Scientist: The target is a DUF1934 domain-containing protein from Eubacteriales: MKEYQVSGELMKGFIGNIAYEVVLPVDMDQITVEVSFEKRIMEEITQEDREACIKAYRKNVGTNPEENEIIRMINGEKTEINVSVFHNEAYLGCAHRDEMTKKIVISPEKASKGFRTWKFHGGVLKVVLHVYQVLNQNTPYQVVIKREEKL

The starting design is a 90-residue minibinder: MEELAKKIEKYLAKALGTIPLPDGEKIKVLDASVDGNTITLRMEVKVTDSEISIRASELTIDALEEKFGIDKNQMGAYIDDEGKLIVKID

Computed backbone of the complex, before any changes:
């Protein structure tokens, strides 16, 4: 059994995809992918954050927002990271859940919700993180991929 | 008479048709079916590009939540070997 672990930090404002490709040299009995991140909700409201909210409100509404409206706008935002898994160009599914830790298990007999069952021959496993937005500077995340070799 | 599957087919055909494909092609939904907690979309163009596959899955889940009120936290999606988009609902 081999485990790949990658840790990193995301910059505030990041939106995009991050791909990890892992070689499967032999057939695997099961693949486990775990993706986690922290700081989903804006932890500190900067003057820049407040000014951005006020500017957007003025543009859309035409007046200055009250304090409770600024707070409501900020509290309605969250960082989201969705996870997709591919094997040899086959799309196995997506964890599109409102969760900070996503654990995905895929085998020929069972698969986590949102994923198809799959038999892993040798090839390339591709894990793609879909980051919608990052609200906090230096947001930590981790990817753990466990490959259980078929014996 | 209109069935739930026909309403889903029509709505998702419009939503998926907004995805830009190479050479100006568009995703065409041929039909949709609902079997228990599974929605299946058969598409004319086999989507093999990972970015497009992900976009199709995300757009489908979002559209089902917006139009049909299905909680996105209960949904997952993938594309099978025949190129059909499969949505599973918990």
């Amino acid at each position: 059994m081999k485990e790949y672990q990658v840790s990193g930090e995301l910059m505030k404002g990041f939106i995009g995809n991050i791909a990890y490709e892992v070689v499967l040299p032999v057939d695997m009995d099961q693949i486990t992918v775990e993706v986690s991140f922290e700081k989903r909700i804006m932890e500190e409201i900067t003057q820049e954050d407040r000014e951005a909210c006020i500017k957007a409100y003025r543009k859309n509404v035409g007046t200055n927002p009250e304090e409770n409206e600024i707070i409501r706008m900020i509290n309605g935002e969250k960082t989201e990271i969705n996870v997709s898994v591919f094997h040899n160009e086959a799309y196995l599914g997506c964890a599109h859940r409102d969760e900070m830790t996503k654990k995905i298990v895929i085998s020929p007999e069972k698969a986590s919700k949102g994923f198809r069952t799959w038999k892993f021959h040798g090839g390339v496993l591709k894990v793609v993180l879909h980051v919608y937005q990052v609200l906090n500077q230096n947001t930590p995340y981790q990817v753990v991929i466990k490959r259980e070799e078929k014996l | 008479m209109e069935e739930l599957a026909k309403k889903i087919e029509k709505y998702l055909a419009k939503a998926l048709g907004t995805i830009p494909l190479p050479d100006g092609e568009k995703i065409k939904v041929l039909d949709a079916s609902v079997d228990g907690n599974t929605i299946t979309l058969r598409m004319e163009v086999k989507v093999t590009d990972s970015e497009i596959s992900i976009r199709a899955s995300e757009l489908t889940i979002d559209a089902l939540e917006e139009k049909f009120g299905i909680d996105k936290n209960q949904m997952g999606a993938y594309i099978d070997d025949e190129g059909k988009l499969i949505v599973k609902i918990d």

Colleague: All structures and binding effects here are predicted from modelled interfaces, not measured.

Scientist: What does S53Y+D90L do to binding? That is S53->Y+D90->L, in the binder's second helix and its terminal loop.

Colleague: The starting design has no reliable placement on the target, so its contacts are unknown. Predicted binding is reduced. The variant cannot be placed either, leaving the loss unexplained, and the start remains the current lead.

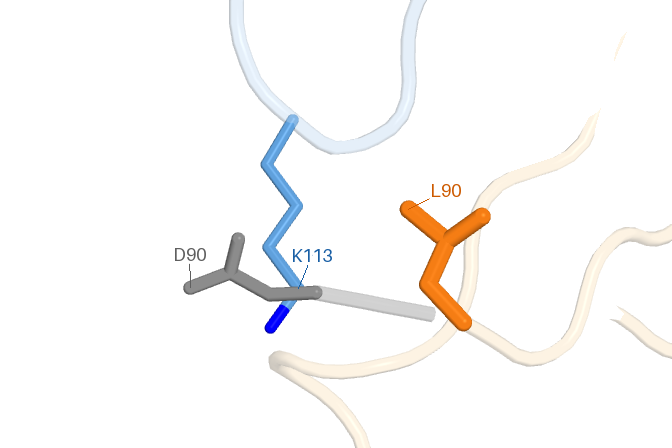
Binder D90->L is shown near target K113, with the old binder laid onto the new pose (old side chain gray, new orange, target blue). Here and below, any dashes link polar atoms that lie close in one sampled model; the description keeps to bonds found in a majority of the models.

Scientist: Does G76->P+I79->V, in the binder's third strand, lose or gain affinity?

Colleague: It loses predicted affinity and is dropped. Proline can disrupt a strand, but the pose is too uncertain to support an explanation.

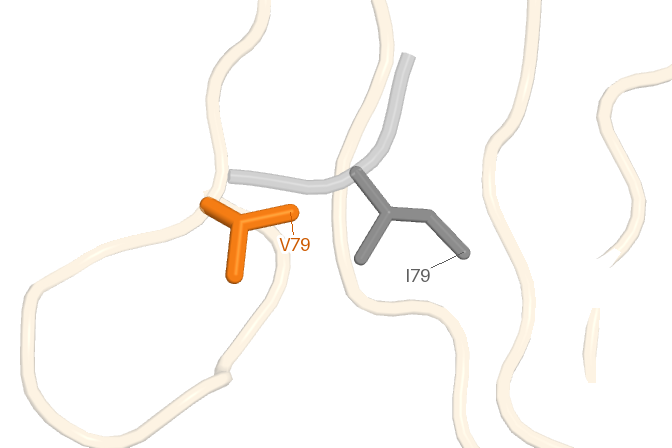
Binder I79->V is shown with the old binder laid onto the new pose and no target residue close enough to draw.

Scientist: How does A77->G+I79->L, in the same strand, compare with the current lead?

Colleague: It is expected to bind more weakly. Again there are no trustworthy contacts to say why, and the start stays.

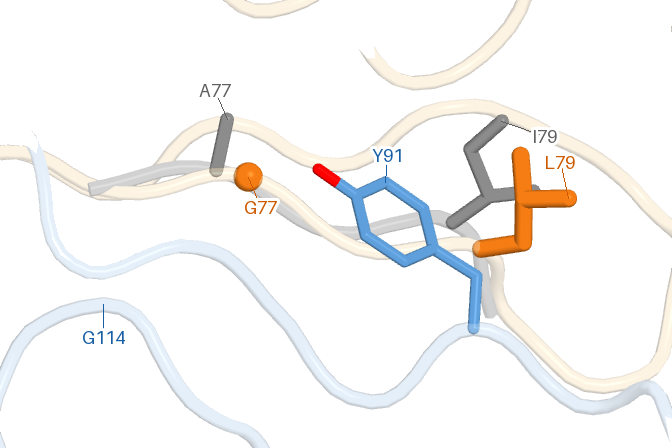
Binder A77->G+I79->L is shown with target Y91 and G114.

Scientist: Does I61->Y+G76->Q, in the second helix and third strand, compromise recognition?

Colleague: Yes, predicted recognition suffers, so neither replacement is kept. The binding geometry remains unresolved, as does the cause.

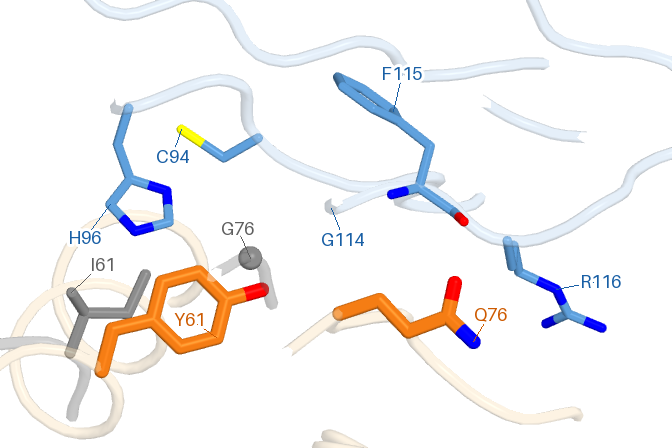
Binder I61->Y+G76->Q is shown with target C94, H96, F115 and R116.

Scientist: Is S50->D+I79->Q, again in that helix and strand, worth synthesizing for tighter binding?

Colleague: Likely yes: predicted binding improves, and the design now has a credible pose. Binder D50 rests against target F86 and forms a salt bridge with target K126. Binder Q79 lies against target Y91, pairs with its backbone, and makes a backbone hydrogen bond to target R116. Charge pairing and strand pairing plausibly fix the binder in place, though their contributions cannot be separated. This becomes the current lead.

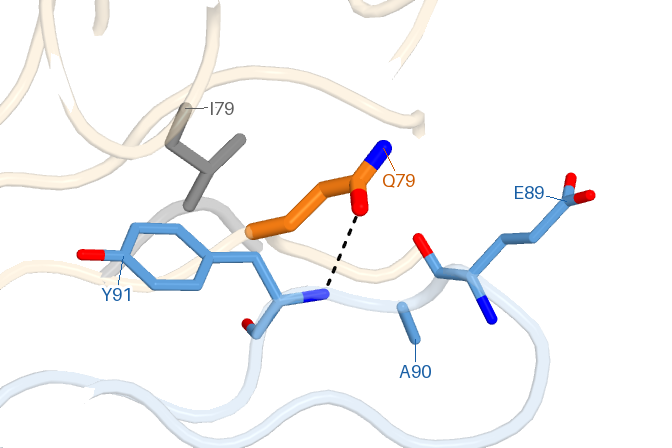
Binder I79->Q is shown with target E89, A90 and Y91.

Scientist: In this lead, binder S53 contacts target F86 and Y91, while binder A77 only grazes target Y91 through C94 and G114. Will the target be bound less tightly after S53->A+A77->S?

Colleague: No, far more tightly, by prediction. Binder A53 keeps the same aromatic neighbours, which may prefer a methyl group to a hydroxyl. Binder S77 hydrogen-bonds to target Y91 and pairs backbones with target C94, while binder Y78 gains contact with target F115. Either replacement could account for the gain, and both carry forward.

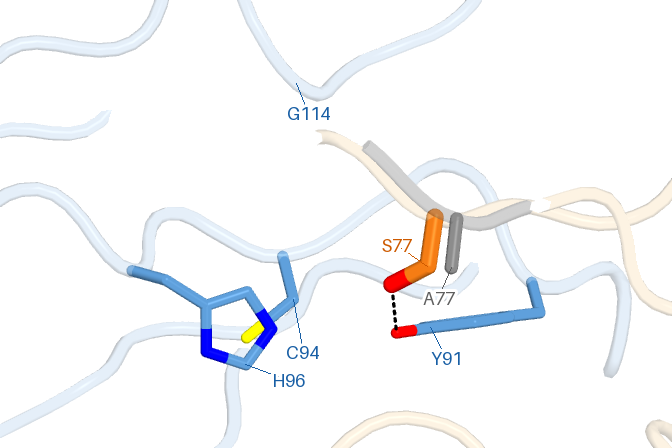
Binder A77->S is shown with target Y91, C94, H96 and G114.

Scientist: Binder S77 now makes those hydrogen bonds, and binder Q79 touches target A90, Y91 and R116. What is the binding consequence of S77->F+Q79->S?

Colleague: Enhanced binding is predicted, making this the current lead. Binder F77 lies against target Y91 and H96, and binder S79 preserves the hydrogen bonds to target Y91 and R116. Binder K72 also engages target H96 and forms a salt bridge with target D98. Aromatic packing and these loop contacts may outweigh the hydrogen bonds given up at position 77.

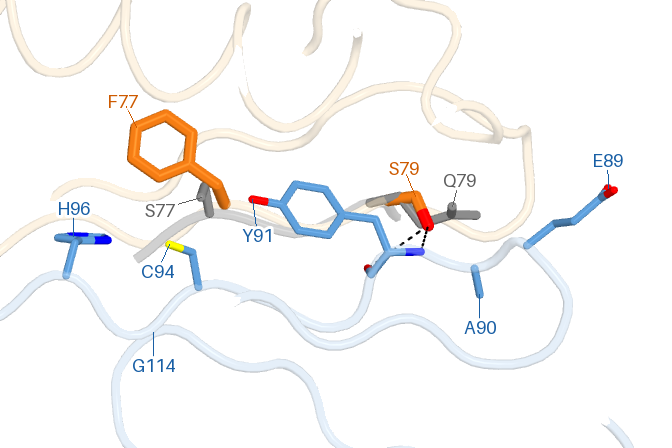
Binder S77->F+Q79->S is shown with target A90, Y91, C94 and H96.

Scientist: Binder I54, in the second helix, sits against target S84, F86, V128 and H130, and binder F77 against target Y91 and H96. Does I54->V+F77->I lose or gain affinity?

Colleague: It loses computed affinity, so the lead stands. Binder V54 reaches only target F86 and H130, and binder I77 merely brushes the surface. Binder K72 and M75 also lose their backbone hydrogen bonds to target H96. Both smaller side chains probably fill their sites less well.

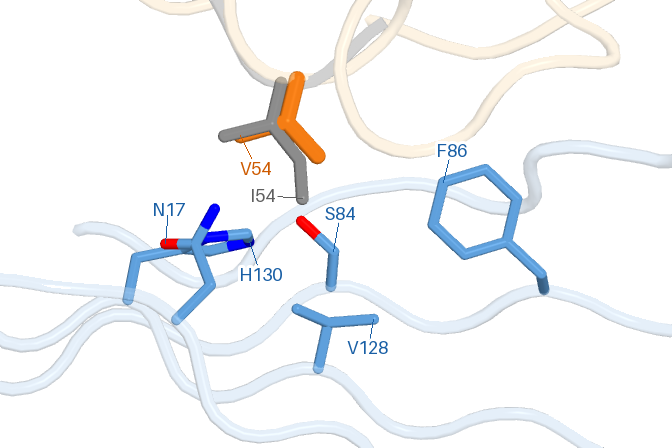
Binder I54->V is shown with target S84, F86, V128 and H130.

Scientist: Binder S57, in that helix, hydrogen-bonds to target Y91. The binder's loop residue N73 touches target R97 and has a backbone hydrogen bond to target K113. Which way does S57->M+N73->E move affinity?

Colleague: Neither way; predicted affinity is about conserved, and the lead stays. Binder M57 meets target C94, and binder E73 keeps only target R97. Binder F77 loses target Y91. The new packing may offset the lost contacts.

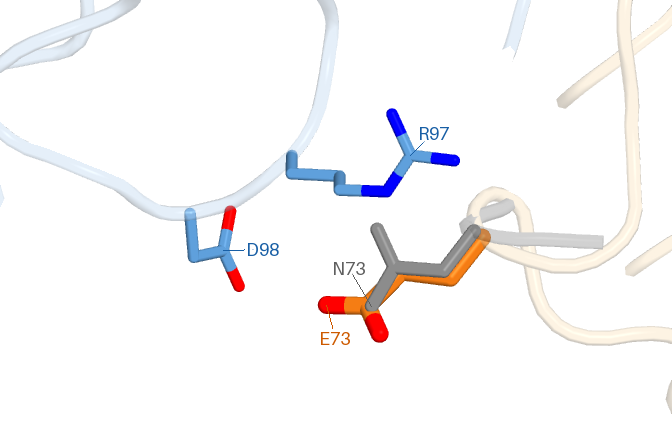
Binder N73->E is shown with target R97 and D98.

Scientist: In the third strand, binder Y78 lies against target L92, F115 and R116, while binder S79 bonds to target Y91 and R116. Does Y78->L+S79->Y compromise recognition?

Colleague: Yes, severely in the prediction, and the design is set aside. No dependable pose remains. Losing a ring at 78 could weaken packing, and adding one at 79 could crowd the paired strands.

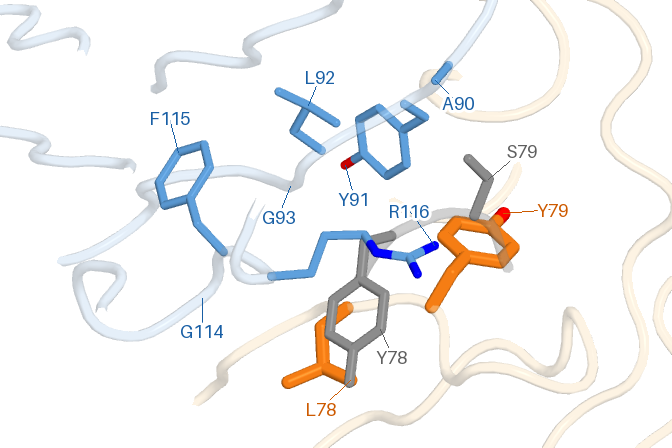
Binder Y78->L+S79->Y is shown with target Y91, L92, F115 and R116.

Scientist: Binder D50 touches target F86 and V128 and forms a salt bridge with target K126. Binder D81, in a loop, forms one with target R116. Is D50->M+D81->I worth making for tighter binding?

Colleague: No, it is predicted to bind far worse. Binder M50 still contacts target F86 and V128, but binder I81 scarcely reaches target R116, and both salt bridges vanish. Hydrophobic side chains seem poor substitutes for acids facing these basic residues.

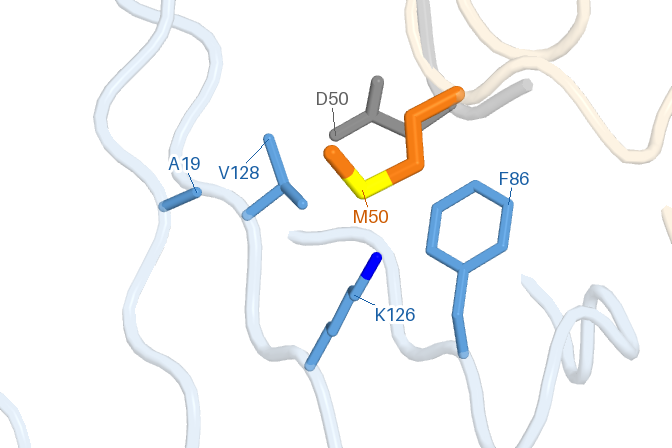
Binder D50->M is shown with target F86, K126 and V128.

Scientist: In the third strand, binder M75 makes a backbone hydrogen bond to target H96, and binder G76 skims target G114. Will M75->V+G76->Q loosen binding?

Colleague: No, modelled binding is about equally tight, and the lead is unchanged. Binder V75 keeps the backbone bond, which needs no particular side chain. Binder Q76 settles against target G114, perhaps balancing contacts lost elsewhere with target Y91, R97 and F115.

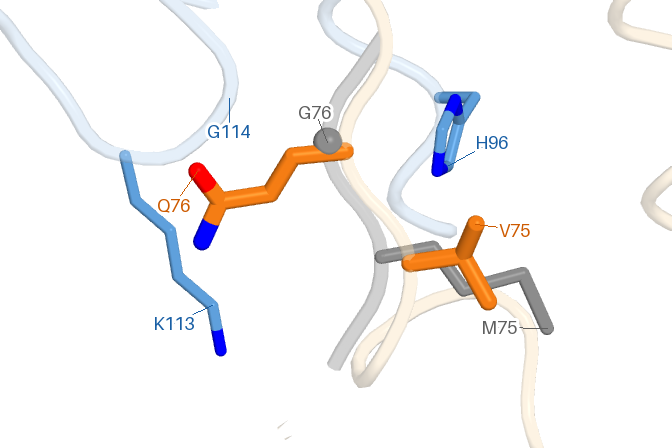
Binder M75->V+G76->Q is shown with target H96, K113 and G114.

Scientist: Binder N73 contacts target R97 and K113, and binder S79 contacts target Y91 and R116. What does N73->E+S79->Y do to binding?

Colleague: Predicted binding is greatly reduced, with no reliable pose. E73 is tolerated alongside M57, whereas both designs carrying Y79 fare badly. That casts suspicion on the bulky tyrosine, although no design tests it alone.

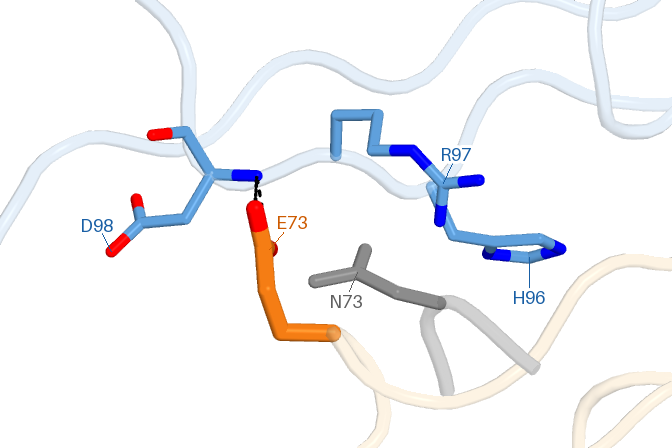
Binder N73->E is shown with target H96, R97 and D98.

Scientist: Binder A53 nestles against target F86 and Y91, and binder Y78 against target L92, F115 and R116. Does A53->R+Y78->A lose or gain affinity?

Colleague: It loses a great deal of predicted affinity and cannot be placed with confidence. Arginine may be too large and charged for that aromatic patch, while alanine at 78 would give up the ring's packing. Either could be responsible.

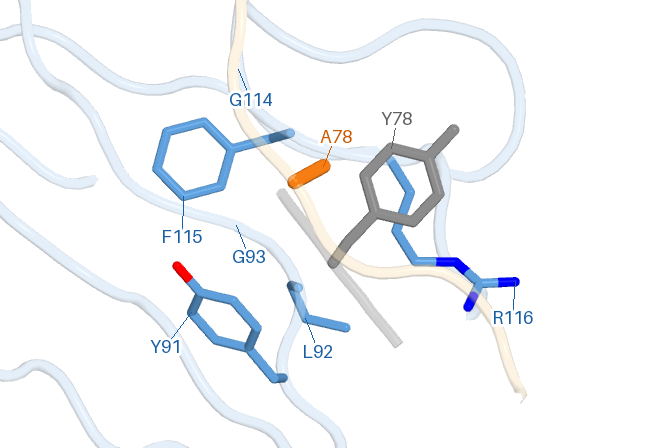
Binder Y78->A is shown with target L92, F115 and R116.

Scientist: Binder V47, in a loop, lightly touches target F86, E89 and Y91, and binder D50 pairs with target K126. How does V47->A+D50->N compare with the current lead?

Colleague: Its computed affinity is lower. Binder A47 remains peripheral. Binder N50 still touches target F86 and K126, but loses the salt bridge and target V128, and binder Y78 loses target F115. Asparagine is close to aspartate in size, so the missing charge is a plausible cause.

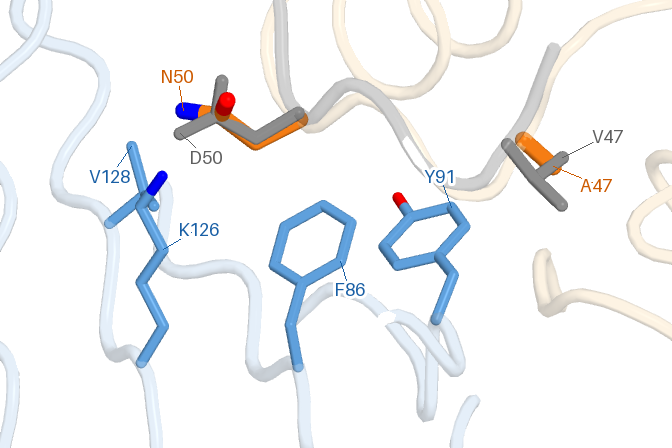
Binder V47->A+D50->N is shown with target F86, Y91, K126 and V128.

Scientist: Binder S57 hydrogen-bonds to target Y91, and binder N73 meets target R97 and K113. Does S57->V+N73->Q compromise recognition?

Colleague: No, predicted recognition is essentially unaffected, and the lead holds. Binder V57 trades the hydrogen bond for packing against target Y91, and binder Q73 keeps the loop's contacts. Binder I54 loses target S84 and binder F77 loses target Y91, apparently at little net cost.

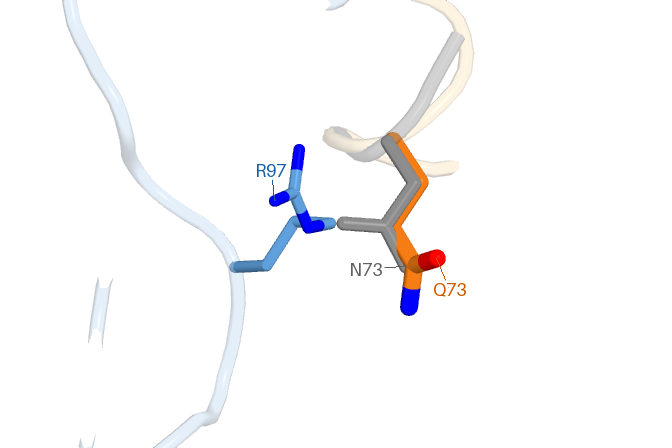
Binder N73->Q is shown with target R97.

Scientist: Binder A53 faces target F86 and Y91, and binder M75 has its backbone bond to target H96. Is A53->I+M75->D worth synthesizing for tighter binding?

Colleague: No, it is expected to bind far worse, and its pose becomes uncertain. Branched isoleucine may crowd the aromatic rings, or aspartate may destabilize the strand, but there are no dependable contacts to decide between them.

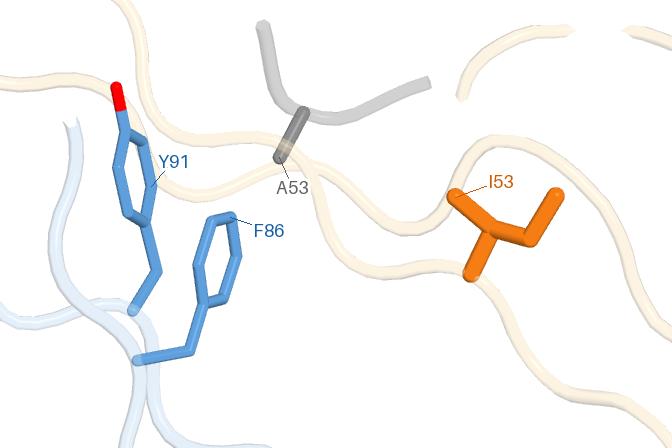
Binder A53->I is shown with target F86 and Y91, the variant laid onto the earlier design's pose.

Scientist: Which design ranks best overall?

Colleague: The one carrying S50->D+S53->A+A77->F+I79->S relative to the start. It is predicted to bind far better, with a confidently modelled interface: MEELAKKIEKYLAKALGTIPLPDGEKIKVLDASVDGNTITLRMEVKVTDDEIAIRASELTIDALEEKFGIDKNQMGFYSDDEGKLIVKID

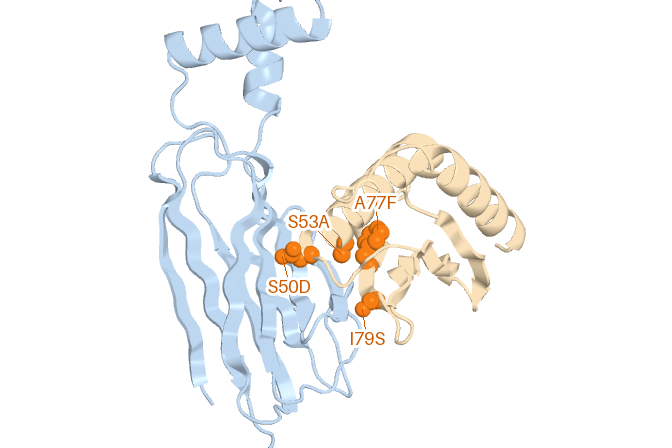
The whole complex is shown with the target pale blue, the binder pale orange, and side chains that differ from the start as orange spheres.

Scientist: What does this target want from a binder?

Colleague: The predictions favor a strand paired with the target backbone at Y91, with aromatic residues at binder positions 77 and 78 and a modest polar residue such as serine at 79. Those rings cover target Y91, H96, L92 and F115. On the binder's helix, they favor a small alanine at 53 and a fuller isoleucine at 54, both against target F86. Acids at binder 50 and 81 complement target K126 and R116, and binder K72 complements target D98.

Binder positions 57 and 73 look more permissive. The predictions argue against bulk at 53 or 79, smaller side chains at 54, 77 or 78, and removing those acids. Since the replacements come in pairs, each single-position preference remains an inference.